# A minibinder against a GTA-gp10 family protein

The target is a GTA-gp10 family protein from Rhodobacterales.

Target sequence: MANKVRGEISAKFDGKEMKLVLSTNSICDLEEKTGLGIQDFLDRFRDTSKLNMSDTRLMFWALMLEDCEDATIKDAGRLIDQLKGREHSIMTEAVLAAFPDAEGEPGK

Starting binder: SEDEITEEEFKAKIAKYAKILKEAESYAKTKKELTLLGFIKGVLLNFPGKGPSKDTLKDFFELEKIVLKFAKKIAKKNQ

Modelled complex:
Amino acid sequence: MANKVRGEISAKFDGKEMKLVLSTNSICDLEEKTGLGIQDFLDRFRDTSKLNMSDTRLMFWALMLEDCEDATIKDAGRLIDQLKGREHSIMTEAVLAAFPDAEGEPGK
Amino acid sequence: SEDEITEEEFKAKIAKYAKILKEAESYAKTKKELTLLGFIKGVLLNFPGKGPSKDTLKDFFELEKIVLKFAKKIAKKNQ
Repeated sequence: MANKVRGEISAKFDGKEMKLVLSTNSICDLEEKTGLGIQDFLDRFRDTSKLNMSDTRLMFWALMLEDCEDATIKDAGRLIDQLKGREHSIMTEAVLAAFPDAEGEPGK
Repeated sequence: SEDEITEEEFKAKIAKYAKILKEAESYAKTKKELTLLGFIKGVLLNFPGKGPSKDTLKDFFELEKIVLKFAKKIAKKNQ
């Protein structure tokens, strides 16, 4: 993975550094897992009456896959617990970094 | 601690930044921009009802920076 512009976030998981990134491959895996296009999945977060931790866990599962291709949904739940309440800013930063044209920065 | 705010102040900040994101939606030109603004607004409005614990406030203040930066970029890019 040689994209130096891109939104890799480092976090500790089970005592080791893990890279969190939403890549083309992990977006595709998330789309296959959910049956939703990525924009439709992100739109679920807009519905404030139904936002739940399950969708957040799915997002973190996708974020883990580049560094740990065998990560499970339960691994993502444990990662969120180990983030000690920082999951919202981390998730938001990673999602925005995956779509740099919307942030006004050029992609590679 | 020095970073604590009242529950009322916390809710007022959430409402303020949700309004900023909604105004930024009026400048959005693509579905991708609208989706990202909606995503961030949803994360903000559903920020856990834990109130202002030390860890929750650290998460919130980092999110606050992201909200302001992104909303401002959308408005400036699409003026």

Every structure and binding effect described here was predicted by computation, not measured.

## Around the target's Gly85 and His88

The first mutant changed the binder's aspartate 55 to tyrosine, in a loop that grazed the target's Lys84 and Gly85. It ranked about level with the starting design, which remained the baseline. The tyrosine brushed the same residues, apparently finding nothing to settle against.

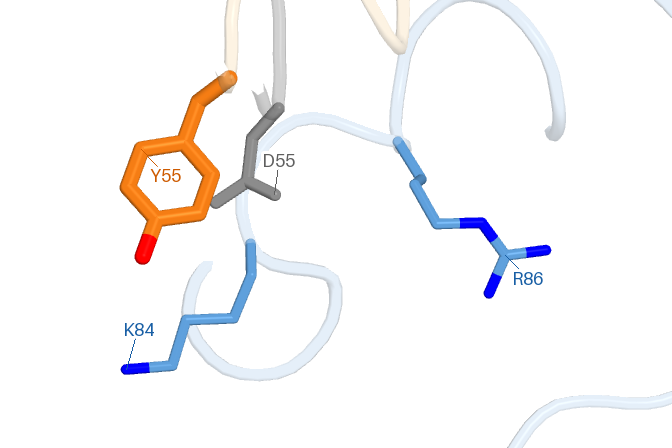
Aspartate 55 to tyrosine near the target's Lys84 and Arg86, with the old side chain gray, the new one orange and target residues blue. Dashes in these pictures mark polar contacts in a single prediction; a bond that most other predictions lack is treated as absent in the text.

Next came leucine 45 to isoleucine, asparagine 46 to methionine and aspartate 59 to glutamate. Leu45 had rested on the target's Thr48, and Asn46 on Thr48 and Leu51. Asp59 had lain against the target's Gly85 and Arg86 and hydrogen-bonded to His88 and Ser89. The combination was predicted to weaken binding greatly. Ile45 kept its contact and Met46 reached the target's Phe45 and His88, but Glu59 made none of the old hydrogen bonds. Its longer side chain may have been a poor fit.

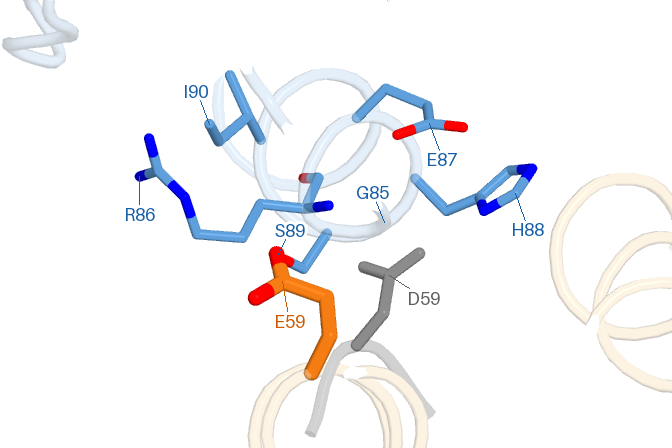
Aspartate 59 to glutamate beside the target's Arg86, Glu87, His88 and Ser89.

Another mutant combined glycine 42 to alanine, glutamate 62 to leucine and leucine 63 to isoleucine. On the target, Gly42 had skimmed Phe45, Arg46 and Thr48, Glu62 had grazed Ser89, and Leu63 had pressed on Thr92. This one ranked far worse. Ala42 now met the target's Arg46, Leu62 met Ser89, and Ile63 shifted to His88 and Ser89. Leaving Thr92 may have cost more than these contacts repaid.

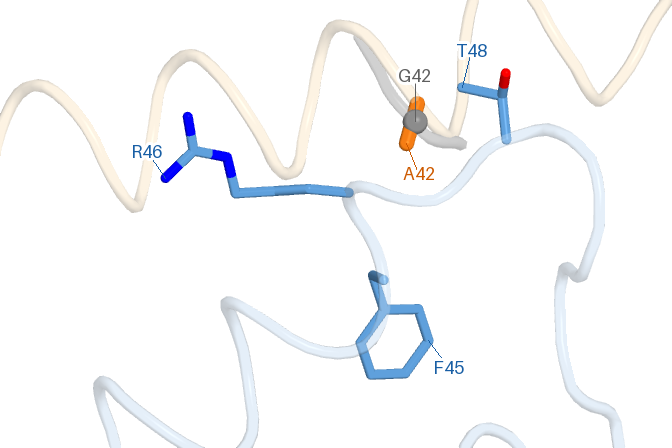
Glycine 42 to alanine with the target's Phe45, Arg46 and Thr48.

## The rim and the hydrophobic centre

Lysine 32 to tyrosine altered a helix 2 residue lying against the target's Phe99 and Ala102. Predicted binding was essentially unchanged. The ring kept Phe99 and exchanged Ala102 for Gln39, plausibly an even trade.

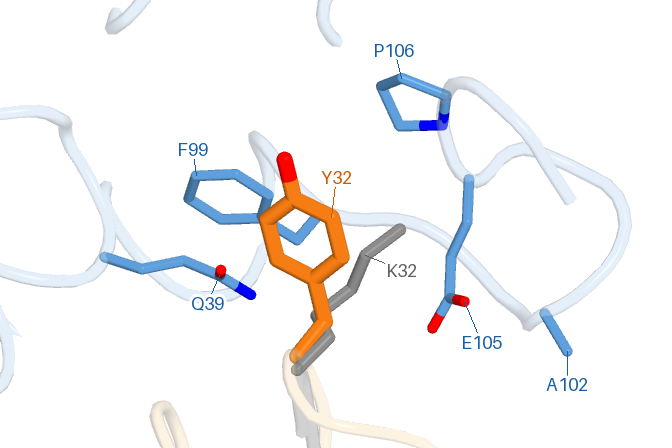
Lysine 32 to tyrosine among the target's Gln39, Phe99 and Ala102.

On helix 3, glutamate 62 to asparagine revisited the residue that grazed the target's Ser89. The swap was predicted to diminish binding. Asn62 touched Ser89 just as lightly, while the binder's Lys58 and Asp59 lost packing against the target's Arg86 and His88, respectively. The effect may therefore have been indirect.

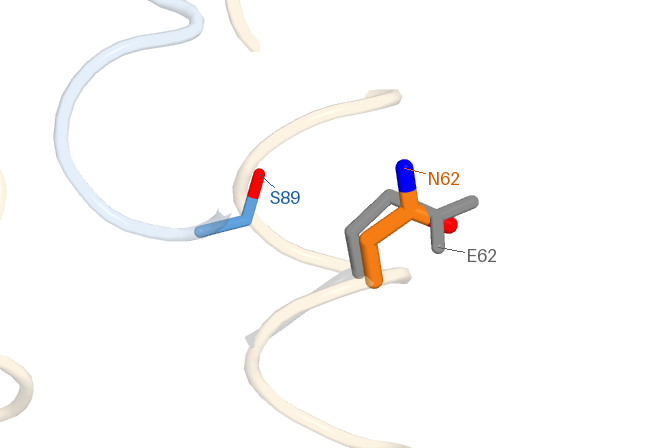
Glutamate 62 to asparagine near the target's Ser89.

Leucine 36 to lysine, phenylalanine 39 to alanine and valine 43 to methionine all fell on helix 2. Leu36 had covered the target's Leu96 and Phe99, and Val43 its His88. Phe39 had nestled among the target's Leu42, Phe45, Met91, Thr92 and Val95. The mutant ranked far worse, and no reliable complex emerged. Removing a ring and adding a charge probably spoiled the match to this greasy surface.

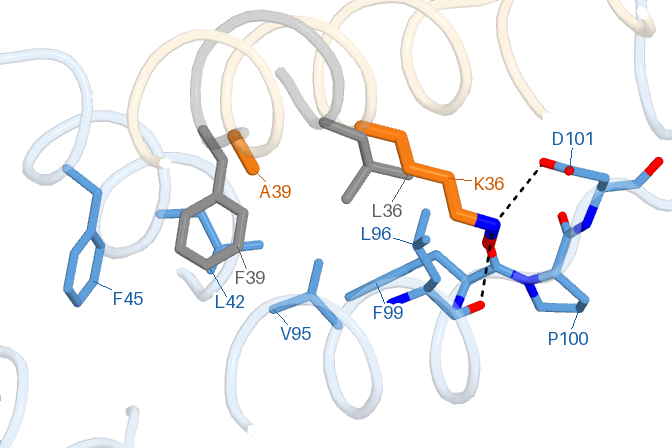
Phenylalanine 39 to alanine and leucine 36 to lysine with the target's Leu42, Phe45, Val95, Leu96 and Phe99.

Isoleucine 74 to tyrosine enlarged a helix 3 residue that hardly reached the target's Ala102. It ranked worse than the baseline. Tyr74 was no more engaged, and the binder's Lys32 slipped off the target's Phe99, but the contacts offered no clear explanation.

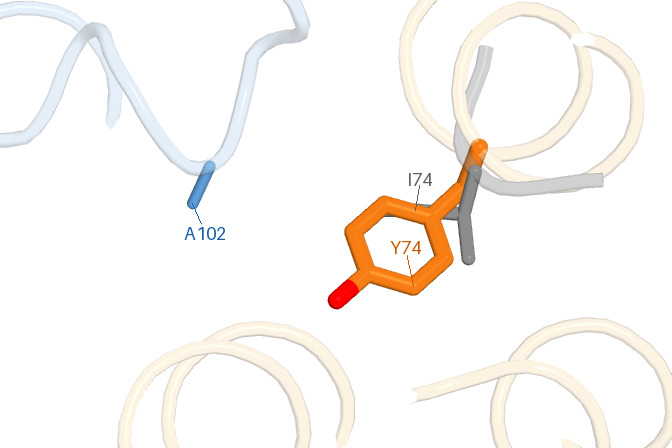
Isoleucine 74 to tyrosine near the target's Ala102.

Lysine 31 to glutamate reversed a helix 2 charge in faint contact with the target's Gln39. The ranking hardly moved. Glu31 stayed equally peripheral, suggesting that charge mattered little here.

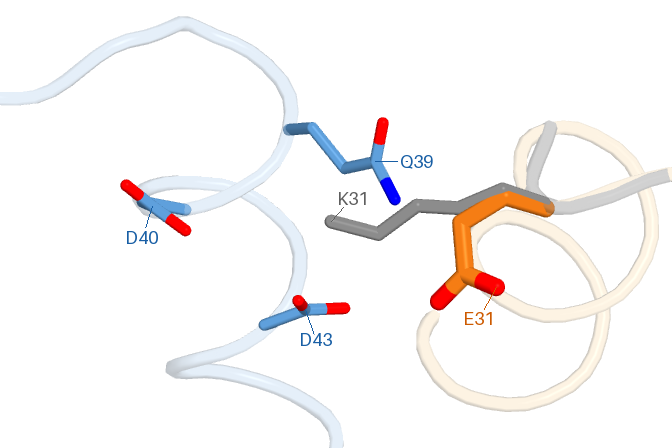
Lysine 31 to glutamate with the target's Gln39, Asp40 and Asp43.

The following mutant carried lysine 32 to phenylalanine, phenylalanine 39 to alanine and leucine 63 to glutamine. The old residues had touched, respectively, the target's Phe99 and Ala102, the hydrophobic patch around its Phe45, and its Thr92. Together the swaps were predicted to weaken binding. Phe32 spread across the target's Gln39, Leu42, Phe99 and Ala102 through Gly104, and Gln63 hydrogen-bonded to Thr92, but Ala39 scarcely reached its patch. Gains at the rim apparently could not make up for a hollow centre.

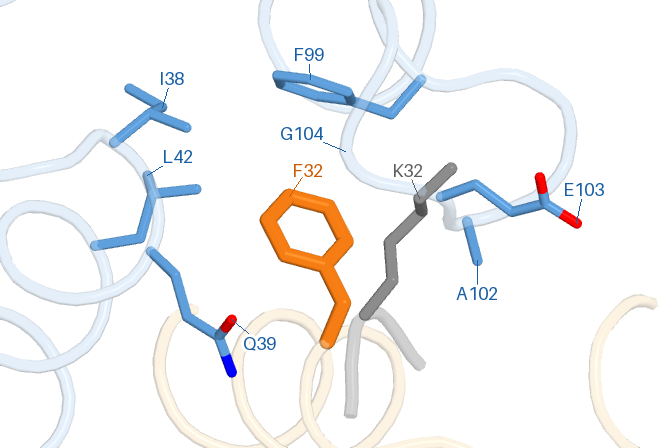
Lysine 32 to phenylalanine with the target's Gln39, Leu42, Phe99, Ala102, Glu103 and Gly104.

Phenylalanine 39 to isoleucine was then joined by isoleucine 66 to valine and isoleucine 74 to leucine. Phe39 had filled the central patch, Ile66 had leaned on the target's Ser89 and Glu93, and Ile74 had brushed its Ala102. These swaps were predicted to diminish binding sharply, and the binder could not be placed with confidence. All the replacements were hydrophobic, so size and shape probably mattered as well.

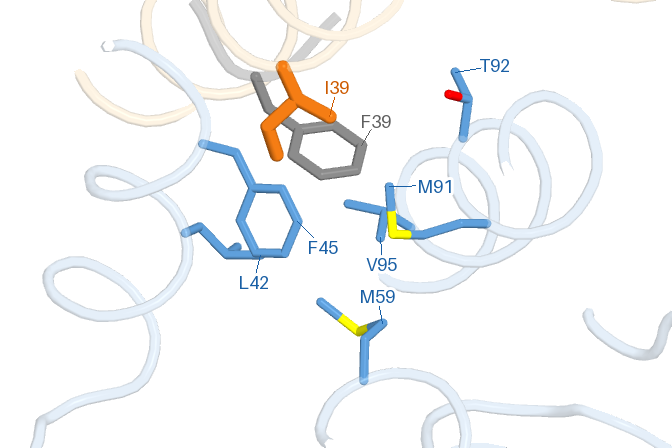
Phenylalanine 39 to isoleucine amid the target's Leu42, Phe45, Met91, Thr92 and Val95.

## Along the faces of helices 2 and 3

Proline 48 to leucine changed a residue at the end of helix 2 that lightly touched the target's His88. It was predicted to strengthen binding, and this mutant became the baseline. Leu48 made no lasting target contact, so direct packing did not explain the gain. Proline constrains the backbone and lacks an amide hydrogen, and removing it may have let the helix end settle more favorably.

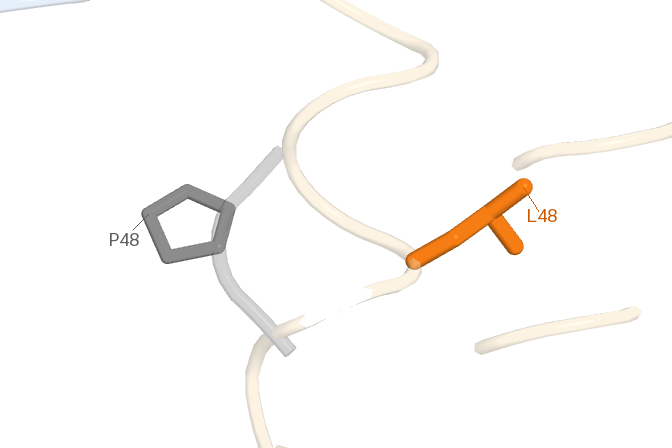
Proline 48 to leucine, with the old binder laid onto the new pose and no target residue close enough to draw.

Onto that baseline went leucine 36 to glutamine, isoleucine 40 to histidine and phenylalanine 70 to proline. All the old residues had touched the target's Leu96, with Leu36 also on Phe99 and Ile40 on Thr92. The result ranked far worse. Gln36 kept only Leu96, His40 just grazed Thr92, and Pro70 lost steady contact. Even with a new salt bridge from the binder's Lys50 to the target's Glu87, thinner hydrophobic cover and a proline within helix 3 were probably too costly.

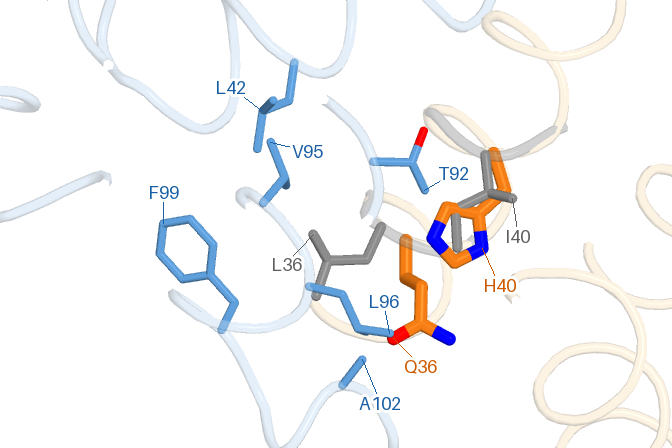
Leucine 36 to glutamine and isoleucine 40 to histidine with the target's Thr92, Leu96 and Phe99.

Phenylalanine 39 to isoleucine returned, now with glycine 42 to tyrosine and aspartate 59 to tyrosine. Phe39 had occupied the central patch, Gly42 had skimmed the target's Phe45, Arg46 and Thr48, and Asp59 had bonded to its His88 and Ser89. The set was predicted to weaken binding severely, leaving no trustworthy pose. Bulky rings in place of small residues may have crowded the interface while its centre was underfilled.

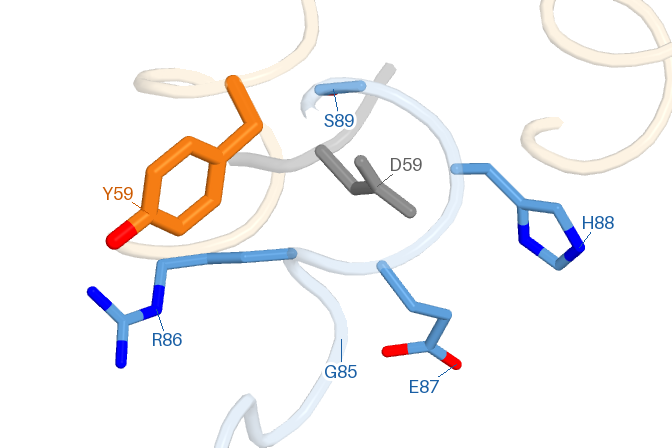
Aspartate 59 to tyrosine beside the target's Gly85 through Ser89.

Helix 2 next received threonine 35 to valine, phenylalanine 39 to serine and leucine 45 to methionine. Thr35 had touched the target's Gln39 and Leu42, Phe39 the central patch, and Leu45 the target's Thr48. The ranking was far worse. Val35 retained only Leu42, and Met45 drew back from Thr48. Ser39 hydrogen-bonded to the backbone of the target's Leu42, likely a poor substitute for burying an aromatic ring.

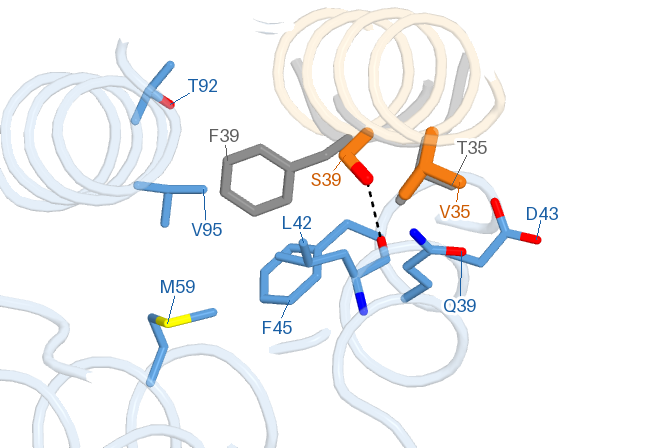
Phenylalanine 39 to serine and threonine 35 to valine with the target's Gln39, Leu42, Phe45 and Val95.

Lysine 31 to serine, lysine 32 to arginine and leucine 63 to arginine replaced residues that had met the target's Gln39 (faintly), Phe99 and Thr92, respectively. This mutant was predicted to diminish binding greatly. Ser31 stayed peripheral, and Arg32 added a hydrogen bond to the target's Gln39. Arg63, however, moved to His88 and Ser89, and the binder's Ile40 also lost Thr92. Since positions 31 and 32 had tolerated other swaps, the long, charged side chain at 63 was the likeliest cause.

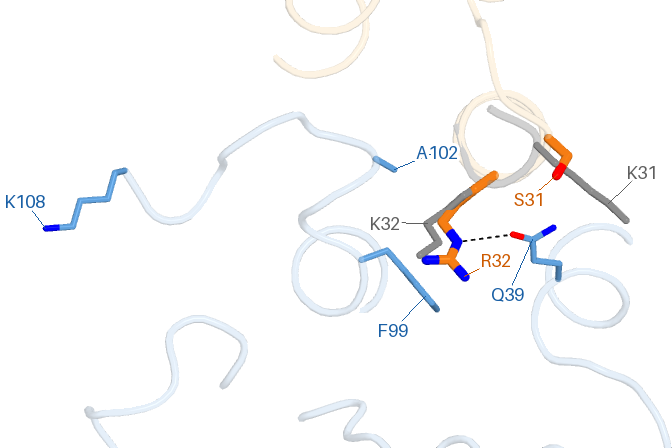
Lysine 32 to arginine and lysine 31 to serine near the target's Gln39, Phe99 and Ala102.

## Facing the target's Lys84 to Ser89 stretch

Asparagine 46 to tyrosine altered a residue that, in this baseline, rested on the target's Leu51 and hydrogen-bonded to its His88. Binding was predicted to stay much the same. Tyr46 lay against both, so ring packing perhaps offset the lost bond.

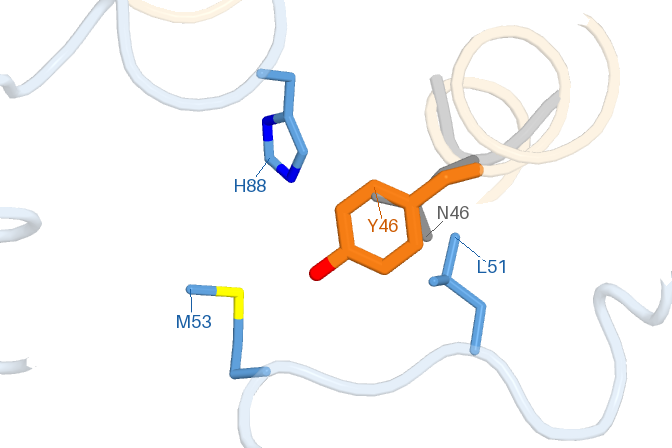
Asparagine 46 to tyrosine with the target's Leu51, Met53 and His88.

Another mutant brought together phenylalanine 39 to leucine, lysine 41 to alanine and aspartate 59 to asparagine. Phe39 had sat in the central patch, Lys41 had made no regular target contact, and Asp59 had bonded to the target's His88 and Ser89. It ranked far worse, with no dependable binding mode. The missing ring was a natural suspect, although these swaps were not separated.

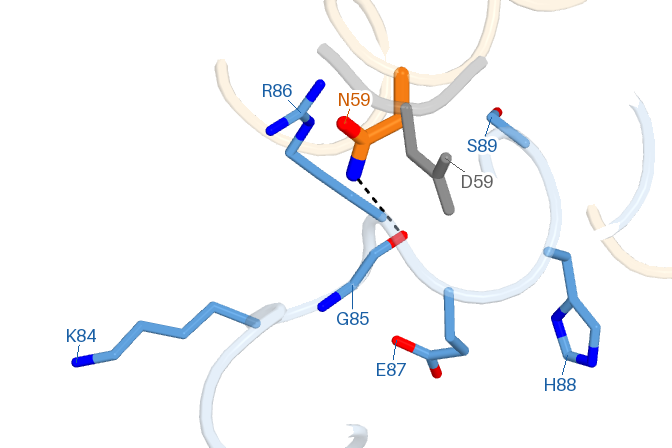
Aspartate 59 to asparagine with the target's Lys84 through Ser89.

Aspartate 59 to asparagine was also combined with phenylalanine 10 to lysine and lysine 16 to glutamate. Phe10 and Lys16, on helix 1, had made no stable target contact, while Asp59 had held its hydrogen bonds close to the target's negative Glu87. This mutant was predicted to boost binding and became the baseline. Lys10 and Glu16 stayed clear of the target. Asn59 gave up the old bonds for one to the backbone of the target's Lys84, and the binder's Leu63 gained packing on His88 and a backbone hydrogen bond with Ser89. Relief of repulsion from Glu87 may have helped, but the helix 1 swaps could also have contributed.

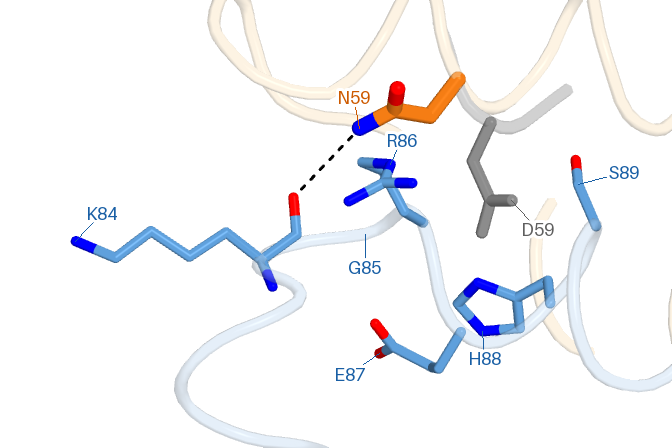
Aspartate 59 to asparagine alongside the target's Lys84, Gly85, Arg86, Glu87, His88 and Ser89.

## The complex as a whole

The best design carried phenylalanine 10 to lysine, lysine 16 to glutamate, proline 48 to leucine and aspartate 59 to asparagine. It ranked far better than the start, with a confidently predicted interface.

Final binder: SEDEITEEEKKAKIAEYAKILKEAESYAKTKKELTLLGFIKGVLLNFLGKGPSKDTLKNFFELEKIVLKFAKKIAKKNQ

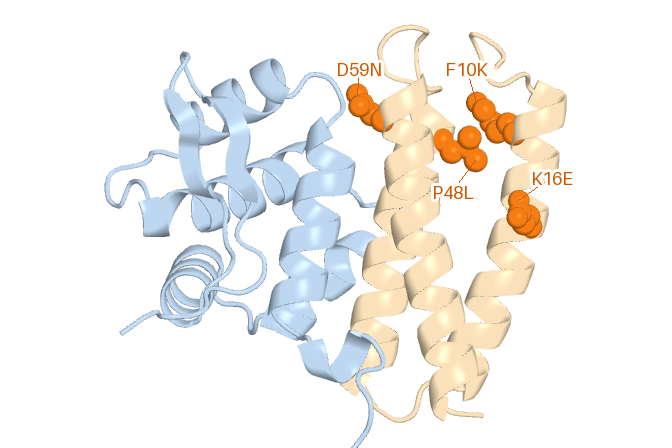
The final complex, with the target pale blue, the binder pale orange and side chains that differ from the start as orange spheres.

The predictions favored a hydrophobic centre built on the binder's Phe39, against the target's Leu42, Phe45, Met91 and Val95. Every mutant lacking that ring ranked worse, though each also carried other swaps. Around it, the favored design used the binder's Leu36, Ile40, Leu63 and Phe70 to cover the target's Thr92, Leu96 and Phe99, with Val43 and Phe47 on the target's His88 and Ile66 on its Ser89 and Glu93.

Beside the target's Glu87, the preferred combination had a compact, neutral hydrogen-bonding residue at binder position 59. Leucine was favored over proline at 48, glutamate over asparagine at 62, and isoleucine over tyrosine at 74, while binder positions 31, 32, 46 and 55 each tolerated a substitution. The predictions argued against combinations that shrank the central ring, put polar or charged groups into the hydrophobic contacts, added bulk at 42 and 59, or placed proline inside helix 3.